Engineer: What does the target offer a binder on the surface being covered? The target is a DUF4274 domain-containing protein from Anaerolineae, and the binder is a nanobody.
Target sequence: MKNMKRSREKASRESGQSLPMPEQRKRLLIERTFTQHEFDRISLGLIAHEMEDKWFVFAEDMQVNFHRSWTGHCIYQIRLEKRDEEYAVAEAWVNRDQEQYRNNDDDYDIALLFFLIDNFLLGKNTPFPLRGDLPENLPKGIYQHNVSGTAHPEIKTKKK
Starting nanobody, our first reference: QVQLQESGGGLVQAGGSLRLSCAGSGRDFAIFDIAWFRQAPGKEREFVSSIGPNGSWKVYRDSVKGRFTIARDNAANAVYLQMNSLKPEDTAVYYCAAIDPDFIDFYWGQGTQVTVSS

Analyst: It offers three kinds of ground. One loop carries M51, E52 and K54, a greasy side chain beside both charges. A second area is rich in arginine: R102 in the Q100–N103 loop, R68 on a strand, R131 in another loop. The third is a helix with G141, I142, H145, N146 and V147, next to the loop residues L138 and P139. The nanobody, numbered straight along its chain, meets these mainly through its three CDR loops. Structures and binding effects alike are computed, by scoring modelled interfaces; nothing here is measured.

Engineer: Take P53S in CDR2 with I99V and F106K in CDR3. Enhancing, neutral or detrimental?

Analyst: In the reference, P53 packs on the target's M51 and E52, I99 packs on N146 and gives it a backbone hydrogen bond, and F106 packs on L138. The triple mutant is predicted to be detrimental, so the reference stays. The model finds no reliable placement for it, so there are no new contacts to read. One plausible factor is F106K, which puts a charge where a greasy ring met a leucine.

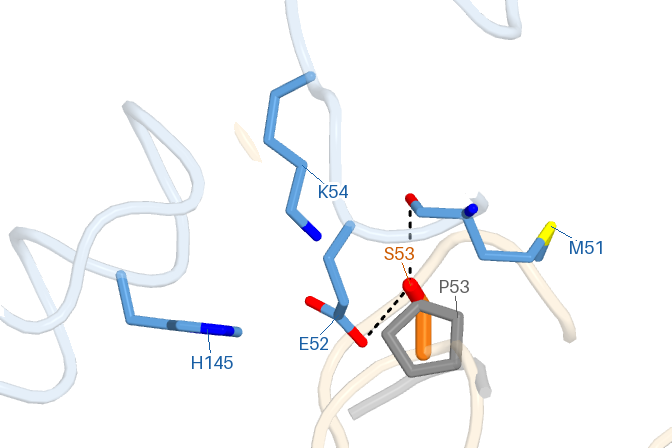
Close-up of P53S near target residues M51, E52, K54 and H145, with the old side chain gray, the new one orange and the target blue. Dashes in these pictures mark polar contacts in a single prediction; a bond that most other predictions lack is treated as absent in the text.

Engineer: Next, P53S again, now with F103W and D105Y in CDR3. Favourable or unfavourable?

Analyst: F103 packs on the target's Q100 and R102, and D105 forms a salt bridge with R102. P53 sits on M51 and E52 as before. The prediction is strongly unfavourable, and the reference is unchanged. The modelled pose can't be trusted here either. D105Y removes a negative charge facing an arginine, which may contribute, but the three substitutions can't be separated.

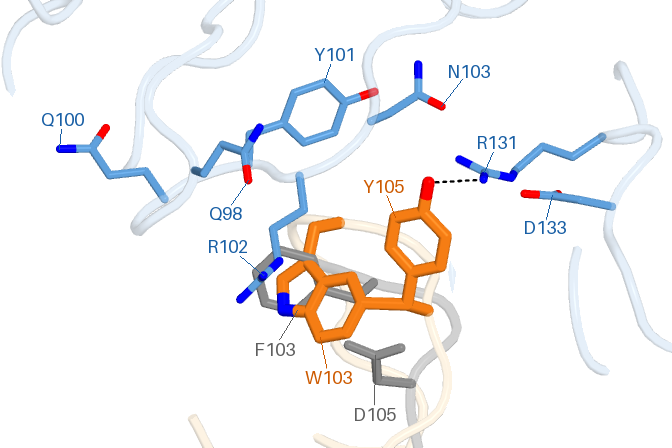
Close-up of F103W and D105Y near target residues Q98, Q100, Y101, R102, N103, R131 and D133.

Engineer: Now F103G alone, which swaps that CDR3 ring for no side chain at all. True or false: it makes a weaker binder?

Analyst: False; it is predicted to become a stronger one, and F103G joins the reference. The packing on Q100 and R102 goes, but G103 makes a backbone hydrogen bond to the target's R131. Nearby, D100 gains a salt bridge with R102, and V59 now packs on I142. Losing the bulky ring may be what lets D100 pair with the arginine.

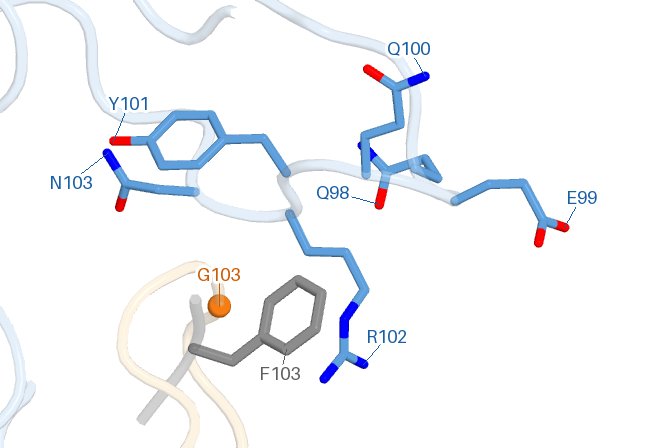
Close-up of F103G near target residues Q98, E99, Q100, Y101, R102 and N103.

Engineer: On that new reference, try G52H in CDR2 with D102V and Y107R in CDR3. Tighter, looser or the same?

Analyst: G52 only grazes the target's E52 and H145. D102 does more: a salt bridge with R68, packing on R68 and Y101, and a backbone-to-backbone hydrogen bond with R102. Y107 hydrogen-bonds to R102. The mutant is predicted to be much looser, so the reference holds. No dependable pose emerges. Valine can't replace the charge that D102 sets against R68, a likely part of the loss.

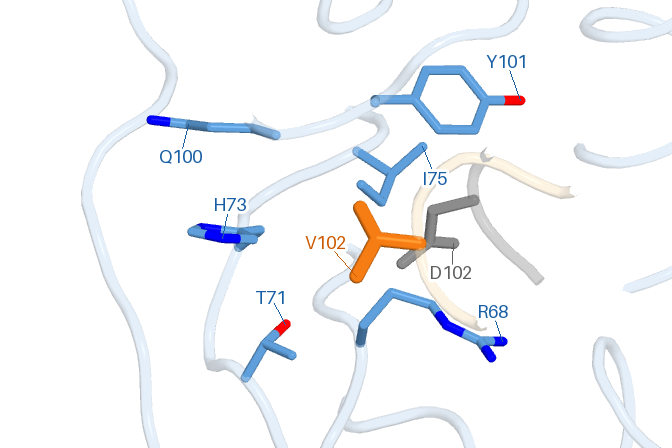
Close-up of D102V near target residues R68, T71, H73, I75, Q100 and Y101.

Engineer: D100S on its own, then, at the CDR3 residue that had just paired with R102. Stronger or weaker?

Analyst: Weaker, by a wide margin in the prediction, and the reference stays. The model again fails to settle on a pose. Serine is polar but uncharged, so it can't keep the salt bridge with the target's R102, and that probably matters.

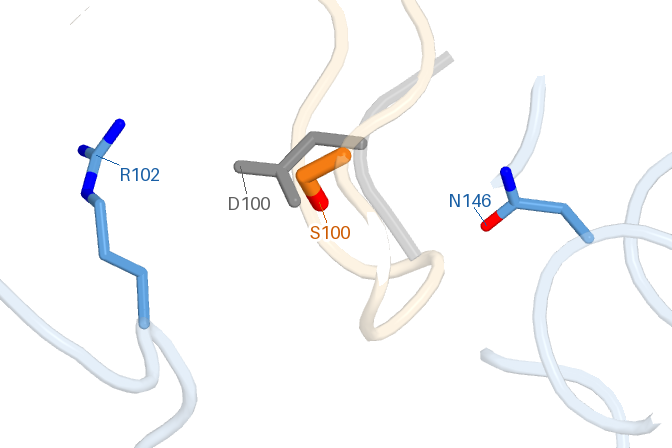
Close-up of D100S near target residues R102 and N146.

Engineer: Now A30R in CDR1 with I99L and I104F in CDR3. Is binding preserved?

Analyst: A30 just brushes the target's M51. I99 packs on N146 with a backbone hydrogen bond, and I104 does the same with R131. Binding is predicted to be preserved and improved, so all three substitutions enter the reference. R30 still only brushes M51, and L99 repeats the contacts of I99. F104 changes most, packing on Y101, R102, N103, Y108 and R131, while G103 loses its hydrogen bond to R131. The larger aromatic ring covering more of the target is the likeliest reason, though the trio was never split.

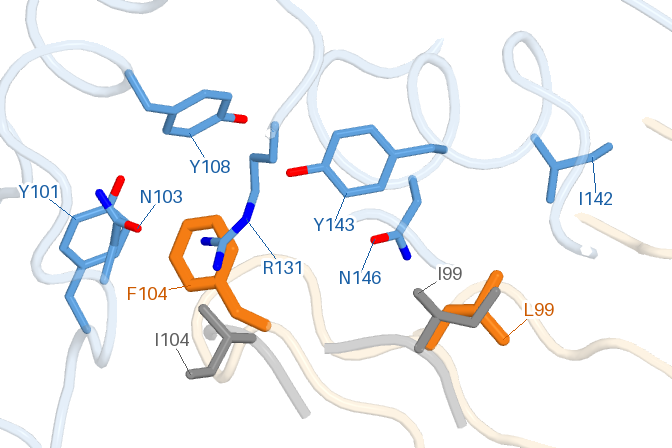
Close-up of I104F and I99L near target residues Y101, N103, Y108, R131, I142, Y143 and N146.

Engineer: Back to CDR2 with G52S alone, where glycine grazes E52 and H145. Enhancing, neutral or detrimental?

Analyst: Strongly detrimental by prediction; the reference stays. S52 does gain a hydrogen bond to the target's E52, and F104 picks up Y143 and V147. Against that, D33 loses a hydrogen bond to the backbone of N146, and F104 leaves N103. These contacts don't explain so large a drop. Perhaps there is little room for any side chain here.

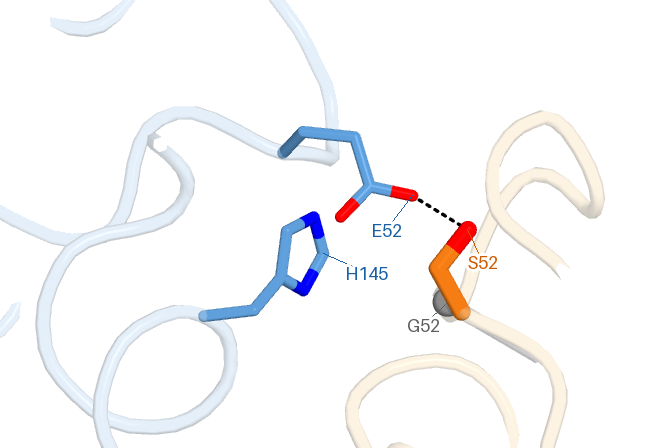
Close-up of G52S near target residues E52 and H145.

Engineer: S50Y and W57M in CDR2, with Y107D in CDR3. Favourable or unfavourable?

Analyst: S50 packs on the target's I142, W57 spans I142, H145 and T150, and Y107 barely reaches R102. The mutant is predicted to be unfavourable, so nothing is carried forward. Y50 still packs on I142, M57 keeps only H145, and D107 has no lasting contact. D33 also loses its hydrogen bonds to H145 and the backbone of N146, despite small gains by I31, P53 and D100. Trading a broad aromatic for methionine may cost coverage.

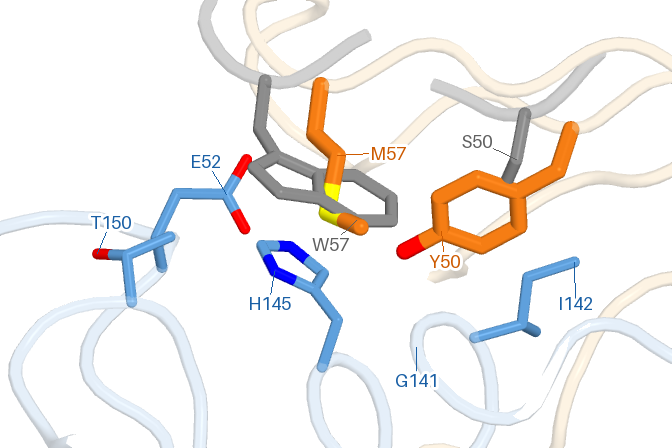
Close-up of W57M and S50Y near target residues E52, G141, I142, H145 and T150.

Engineer: G52M alone: true or false, it weakens the binder?

Analyst: True, and the predicted loss is large; the reference stands. M52 packs on the target's E52 and H145, which glycine merely grazed. Yet N54 loses its backbone hydrogen bond to E52, and D33 gives up H145 and the backbone of N146 for another hydrogen bond to N146. As with serine, bulk at position 52 seems to disturb its neighbours.

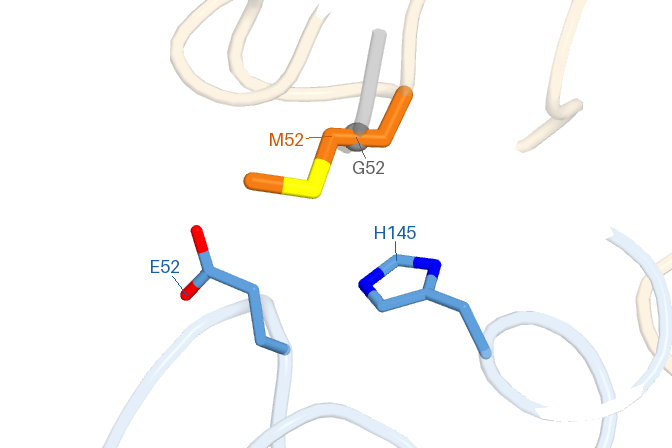
Close-up of G52M near target residues E52 and H145.

Engineer: N54R in CDR2, with P101M and F106Y in CDR3. Tighter, looser or the same?

Analyst: N54 packs on the target's M51 and E52 with a backbone hydrogen bond to E52. P101 packs on R68, N146 and V147, and F106 on L138. The mutant is predicted to be far looser, and the reference is kept. R54 retains its contacts and adds a salt bridge with E50, while Y106 still packs on L138. M101, however, keeps only N146, and F104 leaves Y108. That lost packing may outweigh the new charge pair.

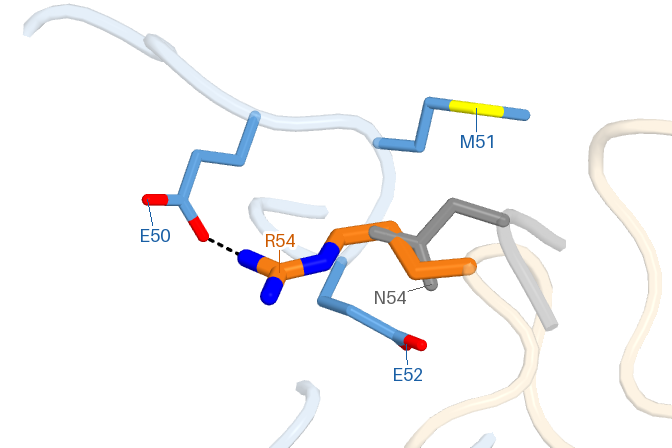
Close-up of N54R near target residues E50, M51 and E52.

Engineer: S50F and P53D in CDR2, with L99S in CDR3. Stronger or weaker?

Analyst: S50 packs on the target's I142, P53 on M51 and K54, and L99 on N146 with a backbone hydrogen bond. The mutant is predicted to be much weaker, so the reference remains. Its modelled position is too uncertain to describe. L99S shrinks a greasy side chain to a small polar one, a possible contributor among three.

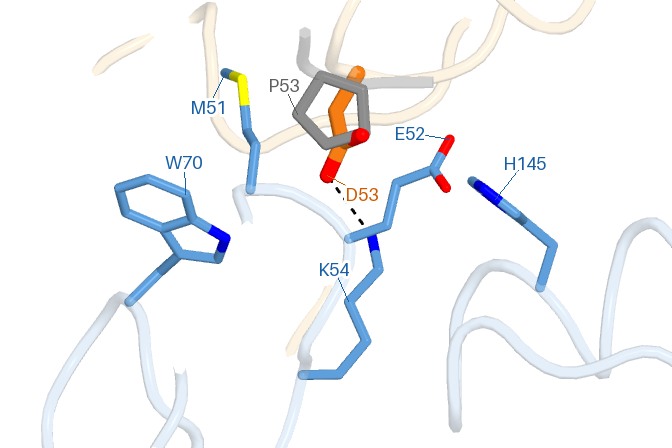
Close-up of P53D near target residues M51, E52, K54, W70 and H145.

Engineer: D102W alone. D102 holds the salt bridge with R68, packs on R68 and Y101, and shares a backbone hydrogen bond with R102. Is binding preserved?

Analyst: No, it is predicted to be reduced, and D102 stays in the reference. W102 packs on the target's W55, R68, Y101 and R102, so it touches plenty. What it lacks is the negative charge for R68, and the extra aromatic contact apparently doesn't make up for that.

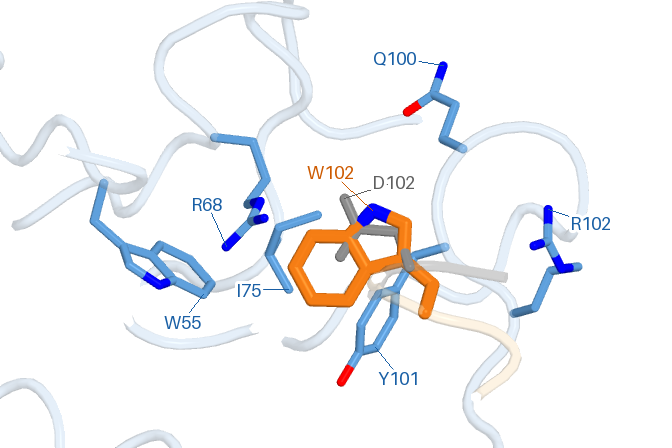
Close-up of D102W near target residues W55, R68, I75, Q100, Y101 and R102.

Engineer: F32Y in CDR1, with N54G and W57Y in CDR2. Enhancing, neutral or detrimental?

Analyst: F32 has no lasting target contact. N54 packs on M51 and E52 with a backbone hydrogen bond to E52, and W57 packs on I142, H145 and T150. The prediction is enhancing, and all three substitutions join the reference. Y32 still touches nothing steadily. G54 keeps the backbone hydrogen bond, and G55 adds another to E52. Y57 stays on H145, and its side chain hydrogen-bonds to the backbone of G141. Tyrosine's mix of ring and polar group may suit that spot, but credit can't be divided.

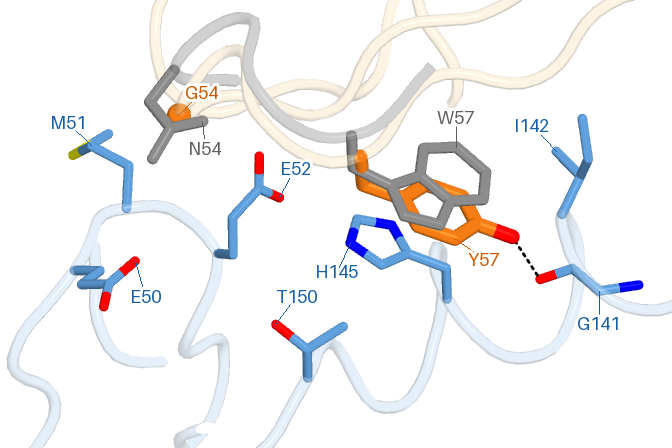
Close-up of W57Y and N54G near target residues E50, M51, E52, G141, I142, H145 and T150.

Engineer: D33T in CDR1, S56G in CDR2 and F104V in CDR3. Favourable or unfavourable?

Analyst: D33 has a salt bridge with the target's K54 and a hydrogen bond to H145, and packs on N146, despite lying near the like-charged E52. S56 grazes E52, and F104 covers Y101, R102, N103, Y108 and R131. The prediction is strongly unfavourable; the reference is unchanged. T33 keeps one hydrogen bond, to N146, G56 touches nothing steadily, and V104 reaches only R131 and Y143. Lost charge and lost aromatic area both fit the result.

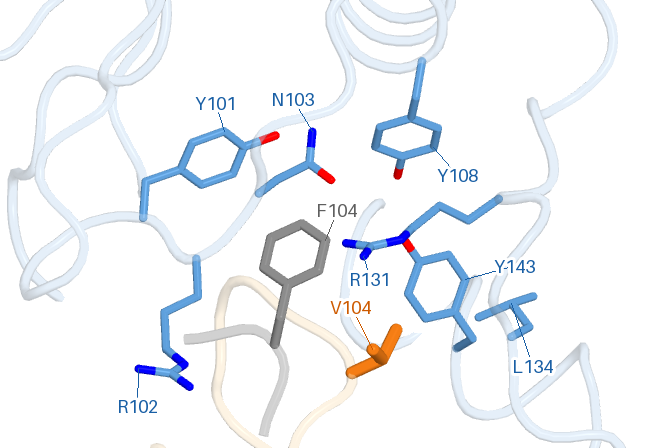
Close-up of F104V near target residues Y101, R102, N103, Y108, R131, L134 and Y143.

Engineer: P53N and S56F in CDR2, with L99Y in CDR3. True or false: a weaker binder?

Analyst: P53 packs on the target's M51, E52 and K54, S56 grazes E52, and L99 packs on N146. False; predicted binding barely shifts, and the reference is retained. N53 hydrogen-bonds to the backbone of M51 and packs on E52. F56 packs on E52 with a backbone hydrogen bond, and Y99 reaches P135, Y143 and N146. The contacts don't show why these additions bring no gain.

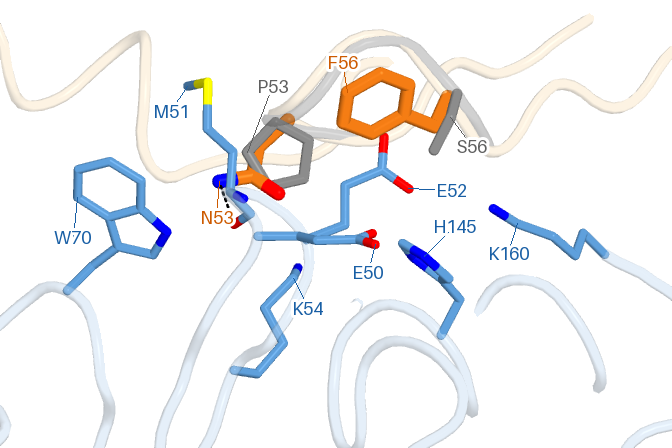
Close-up of P53N and S56F near target residues E50, M51, E52, K54, W70, H145 and K160.

Engineer: G52N, P53V and Y57T, all in CDR2. Tighter, looser or the same?

Analyst: G52 grazes E52 and H145, P53 packs on M51, E52 and K54, and Y57 packs on H145 and bonds to the backbone of G141. The mutant is predicted to be far looser, so the reference stays. No credible pose comes out. Threonine lacks tyrosine's ring, and position 52 again gains a side chain; either could contribute.

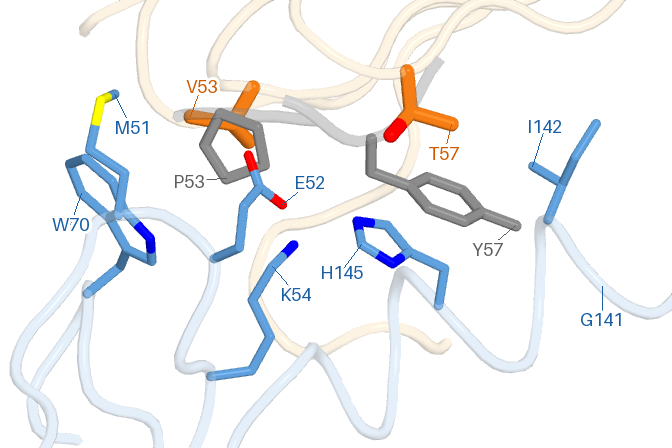
Close-up of P53V and Y57T near target residues M51, E52, K54, W70, G141, I142 and H145.

Engineer: G54H in CDR2, with D100Y and P101S in CDR3. Stronger or weaker?

Analyst: G54 gives the target's E52 a backbone hydrogen bond, D100 now only skims N146, and P101 packs on R68, N146 and V147. The mutant is predicted to be much weaker, and the reference stands. H54 keeps its bond and packs on E52, while Y100 packs on R102 and hydrogen-bonds to the backbone of E99. S101 has only a backbone hydrogen bond to R68, and F47 and P53 lose L138 and E52. Serine's poorer packing is one likely cost.

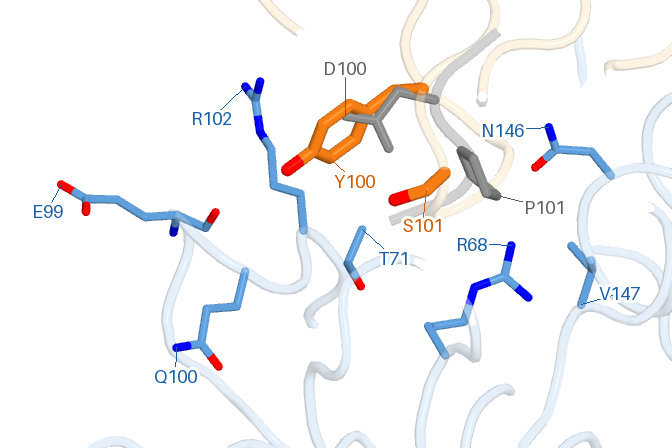
Close-up of P101S and D100Y near target residues R68, T71, E99, Q100, R102, N146 and V147.

Engineer: So which design is best overall?

Analyst: The reference that gained F32Y, N54G and W57Y, on top of A30R, I99L, I104F and F103G. It is predicted to bind far better than the starting nanobody, with a confidently modelled interface.
Best design: QVQLQESGGGLVQAGGSLRLSCAGSGRDFRIYDIAWFRQAPGKEREFVSSIGPGGSYKVYRDSVKGRFTIARDNAANAVYLQMNSLKPEDTAVYYCAALDPDGFDFYWGQGTQVTVSS

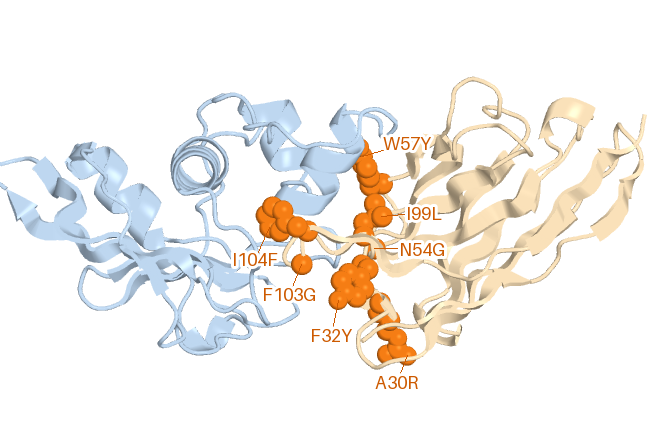
The whole final complex, with the target pale blue, the binder pale orange and the side chains that differ from the start shown as orange spheres.

Engineer: What does this target want from a binder?

Analyst: The predictions favor acids facing its basic residues. D102 opposite R68 is the best supported, since tryptophan alone weakens binding there. D33 near K54 and H145 looks similar, though it was only changed in company. D100 mattered when it paired with R102, but it barely touches the target in the final design.

They also favor glycine at 52, where serine and methionine each fail alone, and at 103, where removing the ring helps by itself. Glycine at 54 looks good too, but only in combination.

Elsewhere the interface wants fitted, mostly greasy surface: a large aromatic at 104 over Y101, Y108 and R131, tyrosine at 57 on H145 and G141, leucine at 99 by N146, and proline at 101 against R68 and V147. Proline at 53 suits the M51–K54 loop, though asparagine held level within a trio. All of these rest on combined substitutions. F47, never varied, packs on L138, P139 and I142.

What to avoid is any side chain at 52, loss of the acid at 102, and, more tentatively, small or polar replacements at 99, 101 and 104. New contacts alone are a poor guide: several mutants gain them and are still predicted to bind worse.